# Reading a nanobody's interface with a cyanobacterial UPF0235 protein

The starting design is a nanobody that lays its CDR3 loop between a strand and a helical face of its target, the UPF0235 protein KC474_07105 from an unclassified member of the Cyanobacteriota. All structures here are computer models, and the binding outcomes are predicted from them, not measured.

Target: MIVVRSYKTGALLPVKVVPNSSQSCIDVPEAGDTALRVRVQAVPDKGQANTAVCRLLASVLAVPKQSVVVHRGQTSRQKQIWVSTLTPAQVLEALHAAIGGEGRLVLG

Starting design: QVQLQESGGGLVQAGGSLRLSCATSTHTLSRYVMAWFRQAPGKEREFVAVLGARSGRTDYANSVKNRFTISRDNAKNTVYLQMNSLKPEDTAVYYCAAFLTSSVLISLDNFDNWGQGTQVTVSS

Folding the sequences together gives this model.
């Protein structure tokens, strides 16, 4: 289960970063997942991977890139990402729309 | 809709333990996200613990980590909150909550079924 929580004016999203990938994408969540798996082409250098993850999430969530920051886990593949301009419900809606496909991940 | 009834609240001294129970009206308890919330006088209701549907994954508020454990017994259609090392700050009405979902992406705002609550009082 992946839990999106209220934090200040926005939401915290748990993320697991997979650096050095062939493409930038968000994996379809699986049963038992506790973080959203985010793949980036950037090398595992913490600054590059963090920038790539925040850019990808800002694009997926349709928000300014400055509103998406690493709140916790700056040096870990397990991160808490703060989206300062969206509620948890808005983050869920945008993620469900972006991760559409077969199975039970359709908004609904 | 699922009906929820909490029990096991009471008065306990600081450092003590208590187990809360939440009896549910469903025979398919594993299909629900189950949680405990609490509300102290004059405060907003706050998250305590959550147990995921299917996988049984758990998560906790920072204030209760390593002291409280959420669990379920599907044969008894009951959810538990084991509370250890209790502090006066844990004094509150404790509520069981549930929602039915097929999604692994959840918000703590999604709970639409609530019990009546059980009082826990921790004396110093």
């Amino acid at each position: 289960m992946i839990v999106v929580r209220s934090y200040k004016t926005g939401a915290l999203l748990p993320v697991k970063v997979v650096p050095n990938s062939s493409q930038s994408c968000i994996d379809v969540p699986e049963a038992g997942d506790t973080a959203l798996r985010v793949r980036v082409q950037a090398v595992p250098d913490k600054g590059q991977a963090n920038t790539a993850v925040c850019r990808l999430l800002a694009s997926v969530l349709a928000v300014p890139k400055q509103s998406v920051v690493v709140h916790r886990g700056q040096t870990s593949r397990q991160k808490q990402i703060w989206v300062s301009t969206l509620t948890p419900a808005q983050v869920l809606e945008a993620l469900h729309a972006a991760i559409g496909g077969e199975g039970r991940l359709v908004l609904g | 809709q699922v009906q929820l009834q909490e029990s096991g609240g009471g008065l306990v001294q600081a450092g003590g333990s208590l187990r809360l129970s939440c009896a549910t009206s469903t025979h398919t308890l594993s299909r629900y996200v189950m949680a405990w919330f609490r509300q102290a006088p004059g405060k907003e209701r706050e998250f305590v613990a959550v147990l995921g549907a299917r996988s049984g994954r758990t998560d906790y508020a920072n204030s209760v980590k390593n002291r409280f454990t959420i669990s379920r017994d599907n044969a008894k259609n009951t959810v538990y909150l084991q509370m250890n090392s209790l502090k006066p700050e844990d004094t509150a009405v404790y509520y069981c909550a549930a929602f039915l979902t097929s999604s692994v992406l959840i918000s703590l705002d999604n709970f639409d079924n609530w019990g009546q609550g059980t009082q826990v009082t921790v004396s110093s």

Numbering is sequential along each chain and follows no antibody scheme.

In CDR3, binder Val104 and Ile106 form backbone hydrogen bonds with the target's N-terminal strand, at Ile2 and Val4. Between them, Leu105 nestles against target Ile2, Leu92 and Leu95. Binder Ser103 hydrogen-bonds to target His96, and Leu108 rests on target Val3. From CDR2, Val50 touches target Met1, Arg57 reaches target Gly32, and Asp59 forms a salt bridge with target Arg5.

Each candidate is compared with the parent sequence, the best design so far. Mutations always refer to the binder.

## The CDR3 core and its CDR2 neighbours

Does Arg54Ser + Ser103Gly give the target a stronger partner than the parent sequence?

Prediction: No, a weaker one. Binder Arg54 has no lasting contact to lose, whereas glycine at 103 removes the hydroxyl available to target His96 and loosens the backbone. That makes Ser103Gly the likelier cause, though the candidate has no reliable pose in which to check.

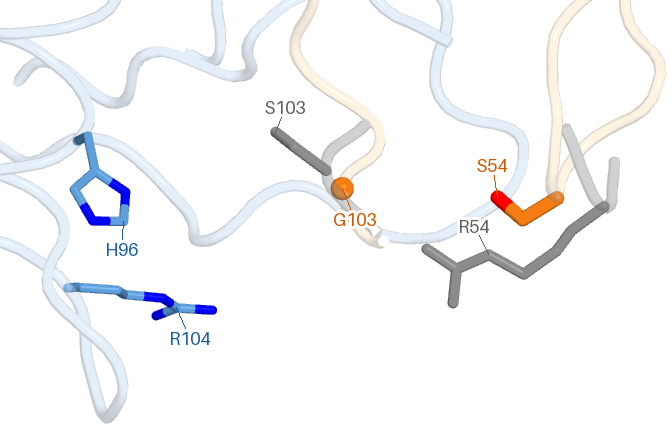
Ser103Gly + Arg54Ser near target His96 and Arg104, with old side chains gray, new ones orange and target residues blue. Dashes in these pictures mark polar contacts in a single prediction; some don't hold up in repeat predictions, and the text doesn't count them.

Up, down or flat: binding after Leu105Asp + Ser107Asp?

Prediction: Down. Binder Leu105 lies among hydrophobic side chains, and Ser107 grazes target Val4, Pro88 and Leu92. The placement becomes uncertain, plausibly because carboxylates would give up water here without finding a compensating charge.

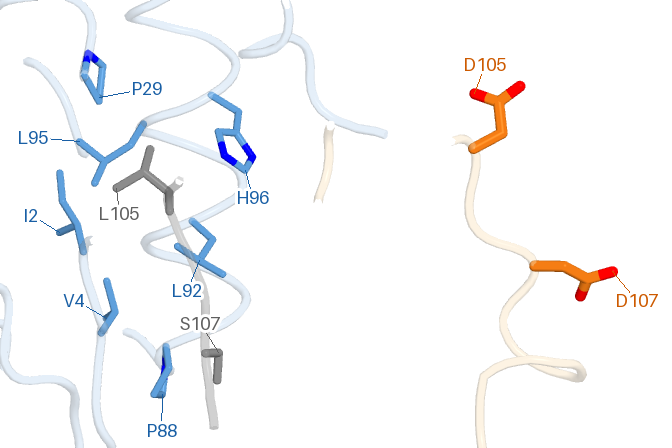
Leu105Asp + Ser107Asp laid onto the parent's pose, with target Ile2, Val4, Pro88, Leu92 and Leu95.

In which direction does Ser102Arg + Leu105Arg push binding?

Prediction: Downward. Binder Ser102 has no steady partner, so suspicion falls on replacing Leu105. A positive charge probably suits target Ile2, Leu92 and Leu95 no better than a negative one, although no clear pose emerges to show it.

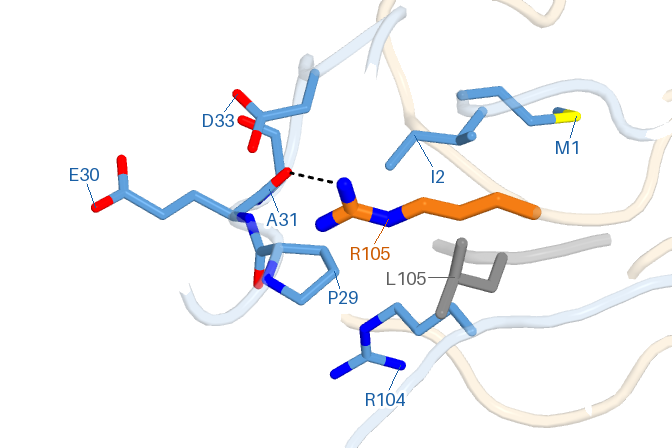
Leu105Arg with target Ile2, Pro29, Glu30 and Asp33.

If you tried Ser103Gly + Leu105Ile, what would you anticipate for binding?

Prediction: A decline. Isoleucine keeps position 105 hydrophobic, but glycine again removes the side chain that meets target His96. With the pose unresolved and both mutations made together, this says little about isoleucine itself.

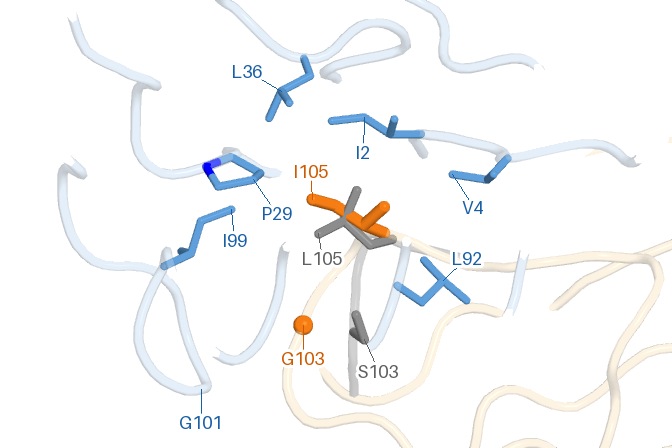
Leu105Ile + Ser103Gly with target Ile2, Val4, Pro29 and Leu92.

Briefly: Arg57Tyr + Ser103Gly and binding?

Prediction: The pair impairs it. In the parent sequence, Arg57 lies against target Gly32 and hydrogen-bonds to its backbone; where tyrosine would sit is unclear. Every candidate carrying Ser103Gly has now fallen behind, which suggests that the serine matters.

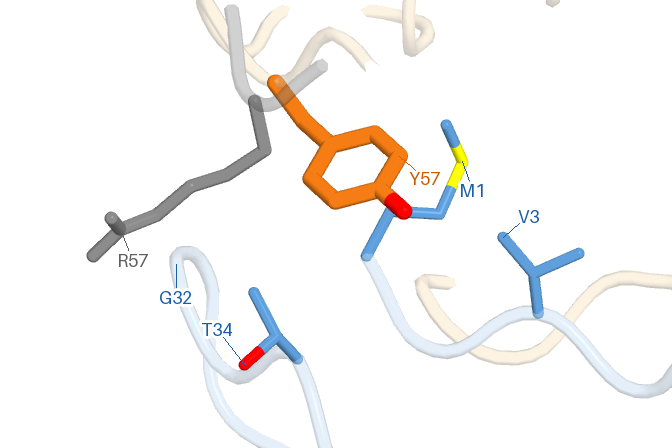
Arg57Tyr with target Met1, Val3, Gly32 and Thr34.

## CDR3 along the helical face

Would Asp109Glu + Asn110Tyr make a stronger partner than the parent sequence?

Prediction: No, a weaker one. Binder Asp109 only brushes target Ser6 and Pro88, and Asn110 skims target Leu92. Both replacements are larger and might crowd the helix, but such faint contacts and an unsettled pose leave the decline unexplained.

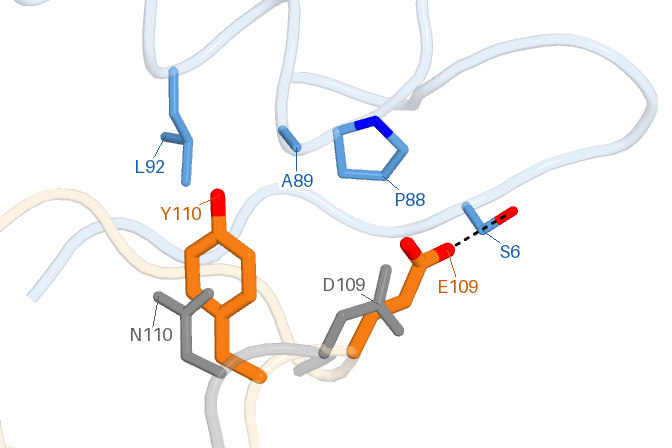
Asp109Glu + Asn110Tyr with target Ser6, Pro88, Ala89 and Leu92.

Is binding up, down or flat after Leu105Gln + Ser107Gly?

Prediction: Down. Glutamine brings a polar amide to the hydrophobic patch that binder Leu105 occupies, while glycine removes the small side chain near target Pro88. Either could explain why the model no longer places the binder with confidence.

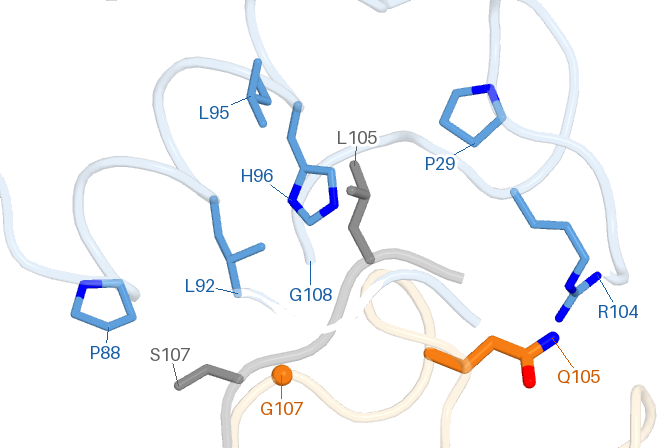
Leu105Gln + Ser107Gly laid onto the parent's pose, with target Pro29, Pro88, Leu92 and Leu95.

Which way does Phe99Gln + Leu105Ile move binding?

Prediction: Upward, and this candidate becomes the parent sequence. Binder Ile105 keeps leucine's contacts with target Ile2, Leu92 and Leu95 and adds Pro29. Nearby, binder Val104 gains contact with target Ile2, Leu108 forms a backbone hydrogen bond with target Val4, and Asp109 settles against target Pro88.

Isoleucine branches close to the backbone and favors extended conformations, which may help CDR3 pair with the target strand. Neither residue at 99 holds a steady target contact, but Gln99 could shape the loop, so the credit belongs to the pair.

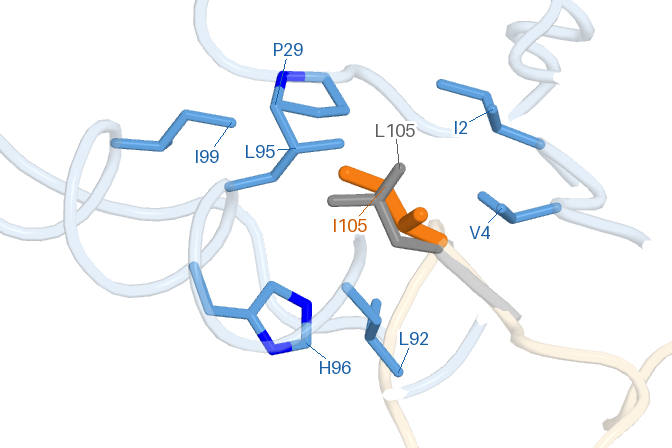
Leu105Ile with target Ile2, Val4, Pro29, Leu92 and Leu95.

What would you expect of binding if you tried Ser102Ile + Ser103Ala?

Prediction: A large decline, with no dependable pose. In the new parent, binder Ser102 makes a backbone hydrogen bond with target Leu107, which a bulky isoleucine might disturb. Alanine at 103 lacks glycine's flexibility but also lacks a hydroxyl, so the result again fits a role for the bond to target His96.

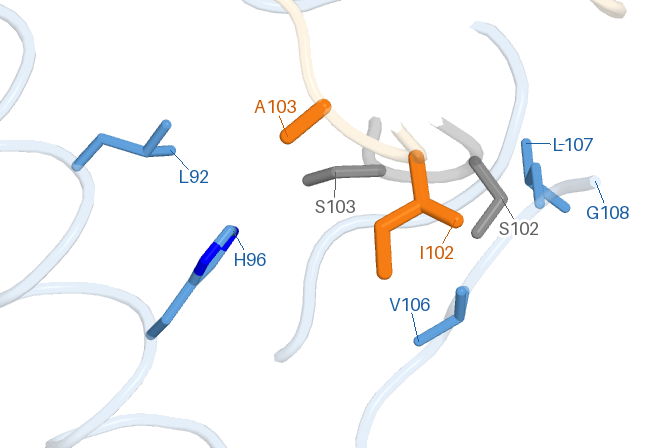
Ser102Ile + Ser103Ala laid onto the parent's pose, with target Leu92, His96 and Leu107.

In short: Ile105Tyr + Ser107Met and binding?

Prediction: The pair impairs it severely. Binder Ser107 now sits against target Pro88 and Leu92 and hydrogen-bonds to the backbone of Ala89. Methionine cannot offer that hydroxyl, and tyrosine may be too big for the space Ile105 fills. Crowding is only an inference, since the pose is uncertain.

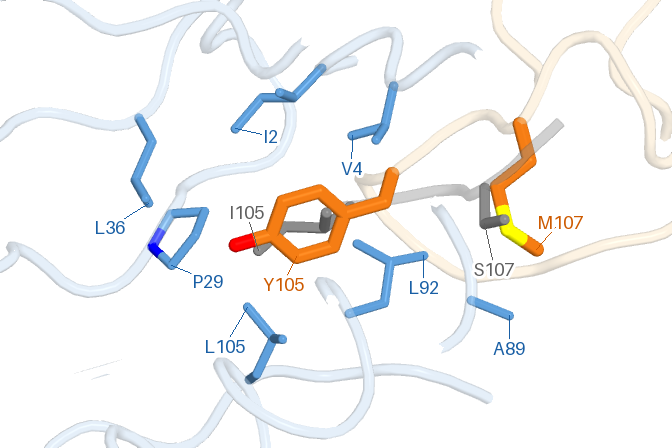
Ile105Tyr + Ser107Met with target Ile2, Val4, Pro29, Ala89 and Leu92.

Does the target gain a stronger partner from Ser102Asn + Asn110Trp?

Prediction: No, a much weaker one. Asparagine could in principle keep binder Ser102's backbone bond, and Asn110 has only glancing contact with target Ala89 and Leu92. Tryptophan may not fit there, but the old contacts do not explain so large a drop, and the new ones cannot be resolved.

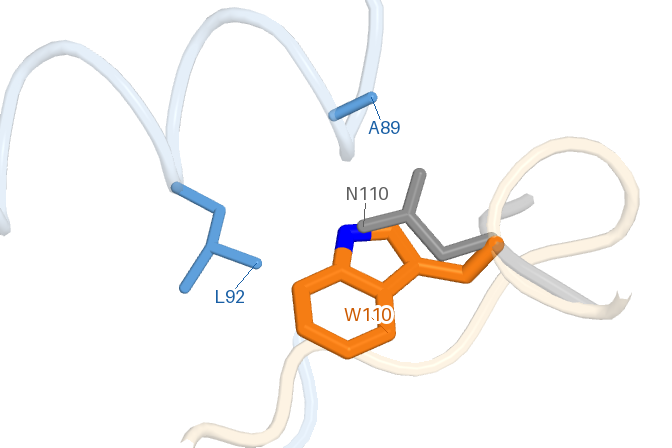
Asn110Trp laid onto the parent's pose, with target Ala89 and Leu92.

Up, down or flat: where is binding after Ile105Leu + Ser107Gly?

Prediction: Sharply down, with no well-defined placement. The starting design accommodates leucine at 105, though without the contact to target Pro29. Glycine at 107 also removes the serine side chain from the helical face, so the loss may reflect either mutation or both.

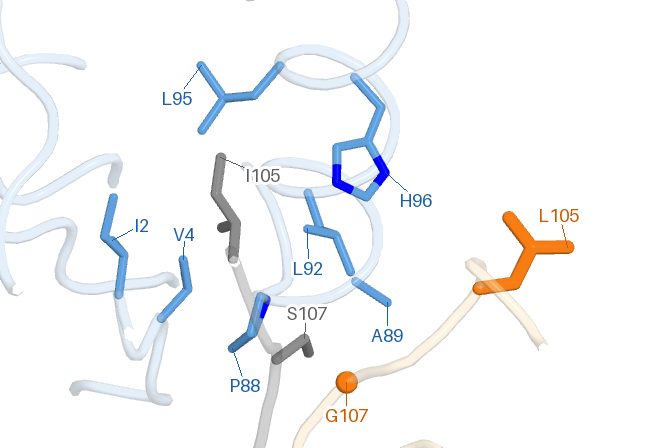
Ile105Leu + Ser107Gly laid onto the parent's pose, with target Ile2, Pro88, Ala89, Leu92 and Leu95.

## Around the N-terminal strand and the helix edge

In which direction does Arg57Thr + Ser107Glu shift binding?

Prediction: Steeply downward. Binder Arg57 only leans on target Gly32 in this parent, while Ser107 fits closely against target Pro88 and Leu92. A long, charged glutamate seems the more disruptive change, but no trustworthy pose is available to confirm it.

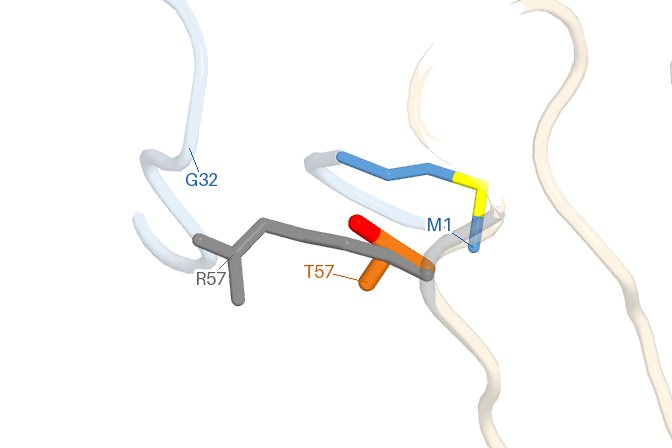
Arg57Thr laid onto the parent's pose, with target Met1 and Gly32.

Suppose you tried Gly52Asn + Arg57Ser: what would you anticipate for binding?

Prediction: A large improvement, and both mutations enter the parent sequence. Binder Ser57 trades arginine's contact with target Gly32 for a hydrogen bond to the backbone of target Met1. Asn52, like the glycine before it, only brushes Met1. Binder Asp59 gains contact with target Val3, while Asp109 loses its packing and hydrogen bond with target Ala89.

A shorter side chain at 57 may let CDR2 settle against the strand, although its effect cannot be separated from that of Asn52.

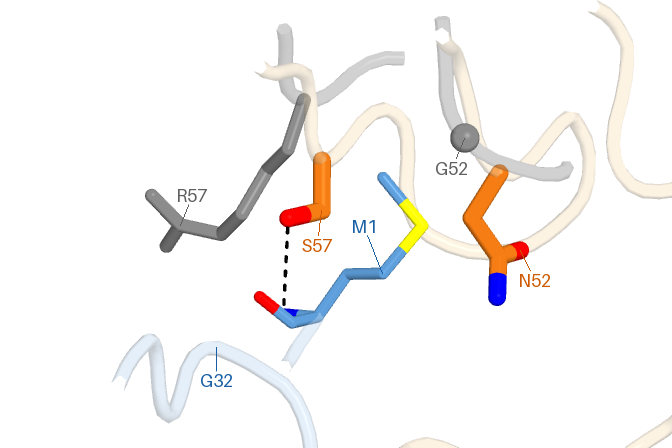
Arg57Ser + Gly52Asn with target Met1 and Gly32.

Briefly: Arg54Ser + Ile106Val and binding?

Prediction: The pair improves it and is carried forward. Binder Val106 keeps the backbone bonds to target Ile2 and Val4 and the contact with Met1, giving up only Val3. Binder Asp109 regains its hold on target Ala89, perhaps because the smaller valine lets the loop shift.

Position 54 still has no steady target contact. Its serine is evidently tolerated here, which strengthens the case against Ser103Gly in the first candidate.

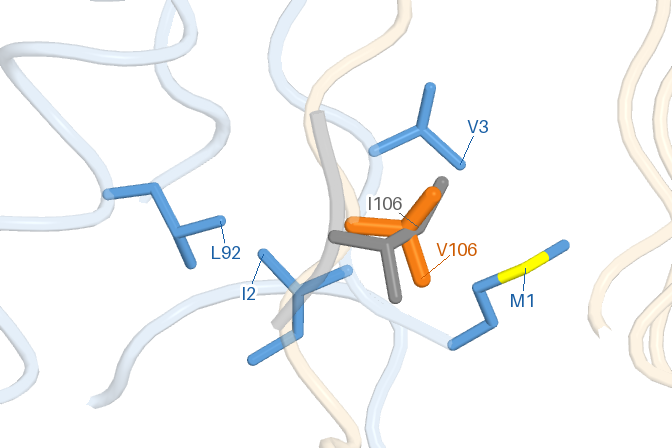
Ile106Val with target Met1, Ile2, Val3 and Leu92.

Is the binder with Asn52Met + Asp109Glu a stronger partner than the parent sequence?

Prediction: No, a far weaker one, and its pose is unclear. Binder Asp109 rests on target Pro88 and Ala89 and hydrogen-bonds to the Ala89 backbone. Glutamate keeps the charge but may overshoot that spot, which fits the earlier decline with Asp109Glu. Methionine at 52 could also crowd target Met1.

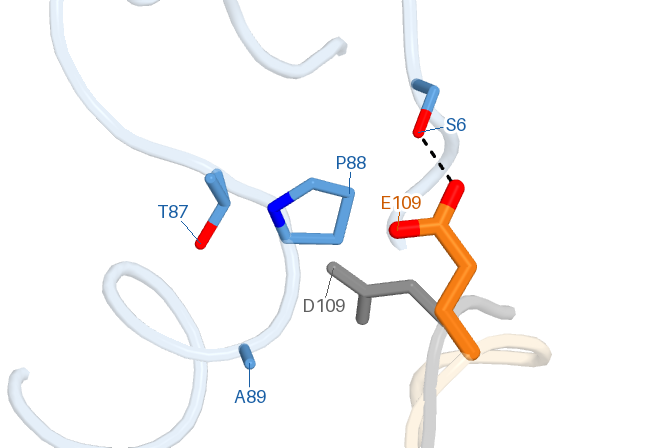
Asp109Glu with target Ser6, Thr87, Pro88 and Ala89.

## The whole interface

The best design overall carries Gly52Asn + Arg54Ser + Arg57Ser + Phe99Gln + Leu105Ile + Ile106Val. It is predicted to bind far better than the starting design, and its interface is modeled with confidence.

Final design: QVQLQESGGGLVQAGGSLRLSCATSTHTLSRYVMAWFRQAPGKEREFVAVLNASSGSTDYANSVKNRFTISRDNAKNTVYLQMNSLKPEDTAVYYCAAQLTSSVIVSLDNFDNWGQGTQVTVSS

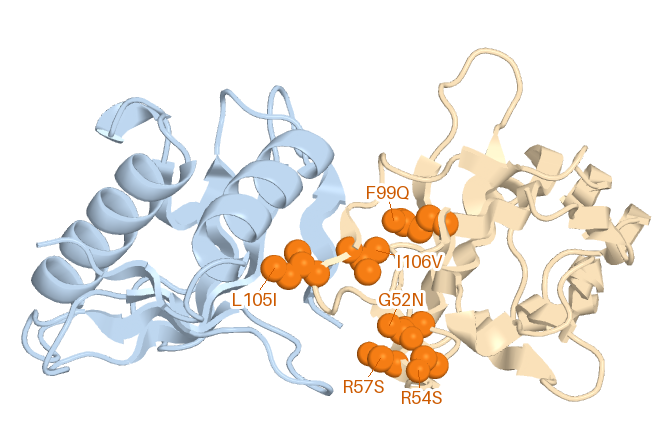
The final complex, with the target pale blue, the binder pale orange and side chains that differ from the start as orange spheres.

The predictions favor a CDR3 that pairs with the target's N-terminal strand through the backbones of binder Val104, Val106 and Leu108. At 105 they favor an aliphatic side chain, isoleucine in the best design, against target Ile2, Pro29, Leu92 and Leu95.

Along the helical face, they favor short polar residues: binder Ser103 for target His96, Ser107 against target Pro88 and Leu92, and Asp109 at target Ala89. In CDR2, the favored arrangement has Val50 and a small, hydrogen-bonding Ser57 at target Met1, with Asp59 paired to target Arg5.

The predictions argue against charged, polar or aromatic residues at 105, replacing the serines at 102, 103 or 107, lengthening Asp109, and placing large rings at 110. Because every candidate carries paired mutations, these warnings are firmest where they recur with different partners, as at 103, 105 and 107.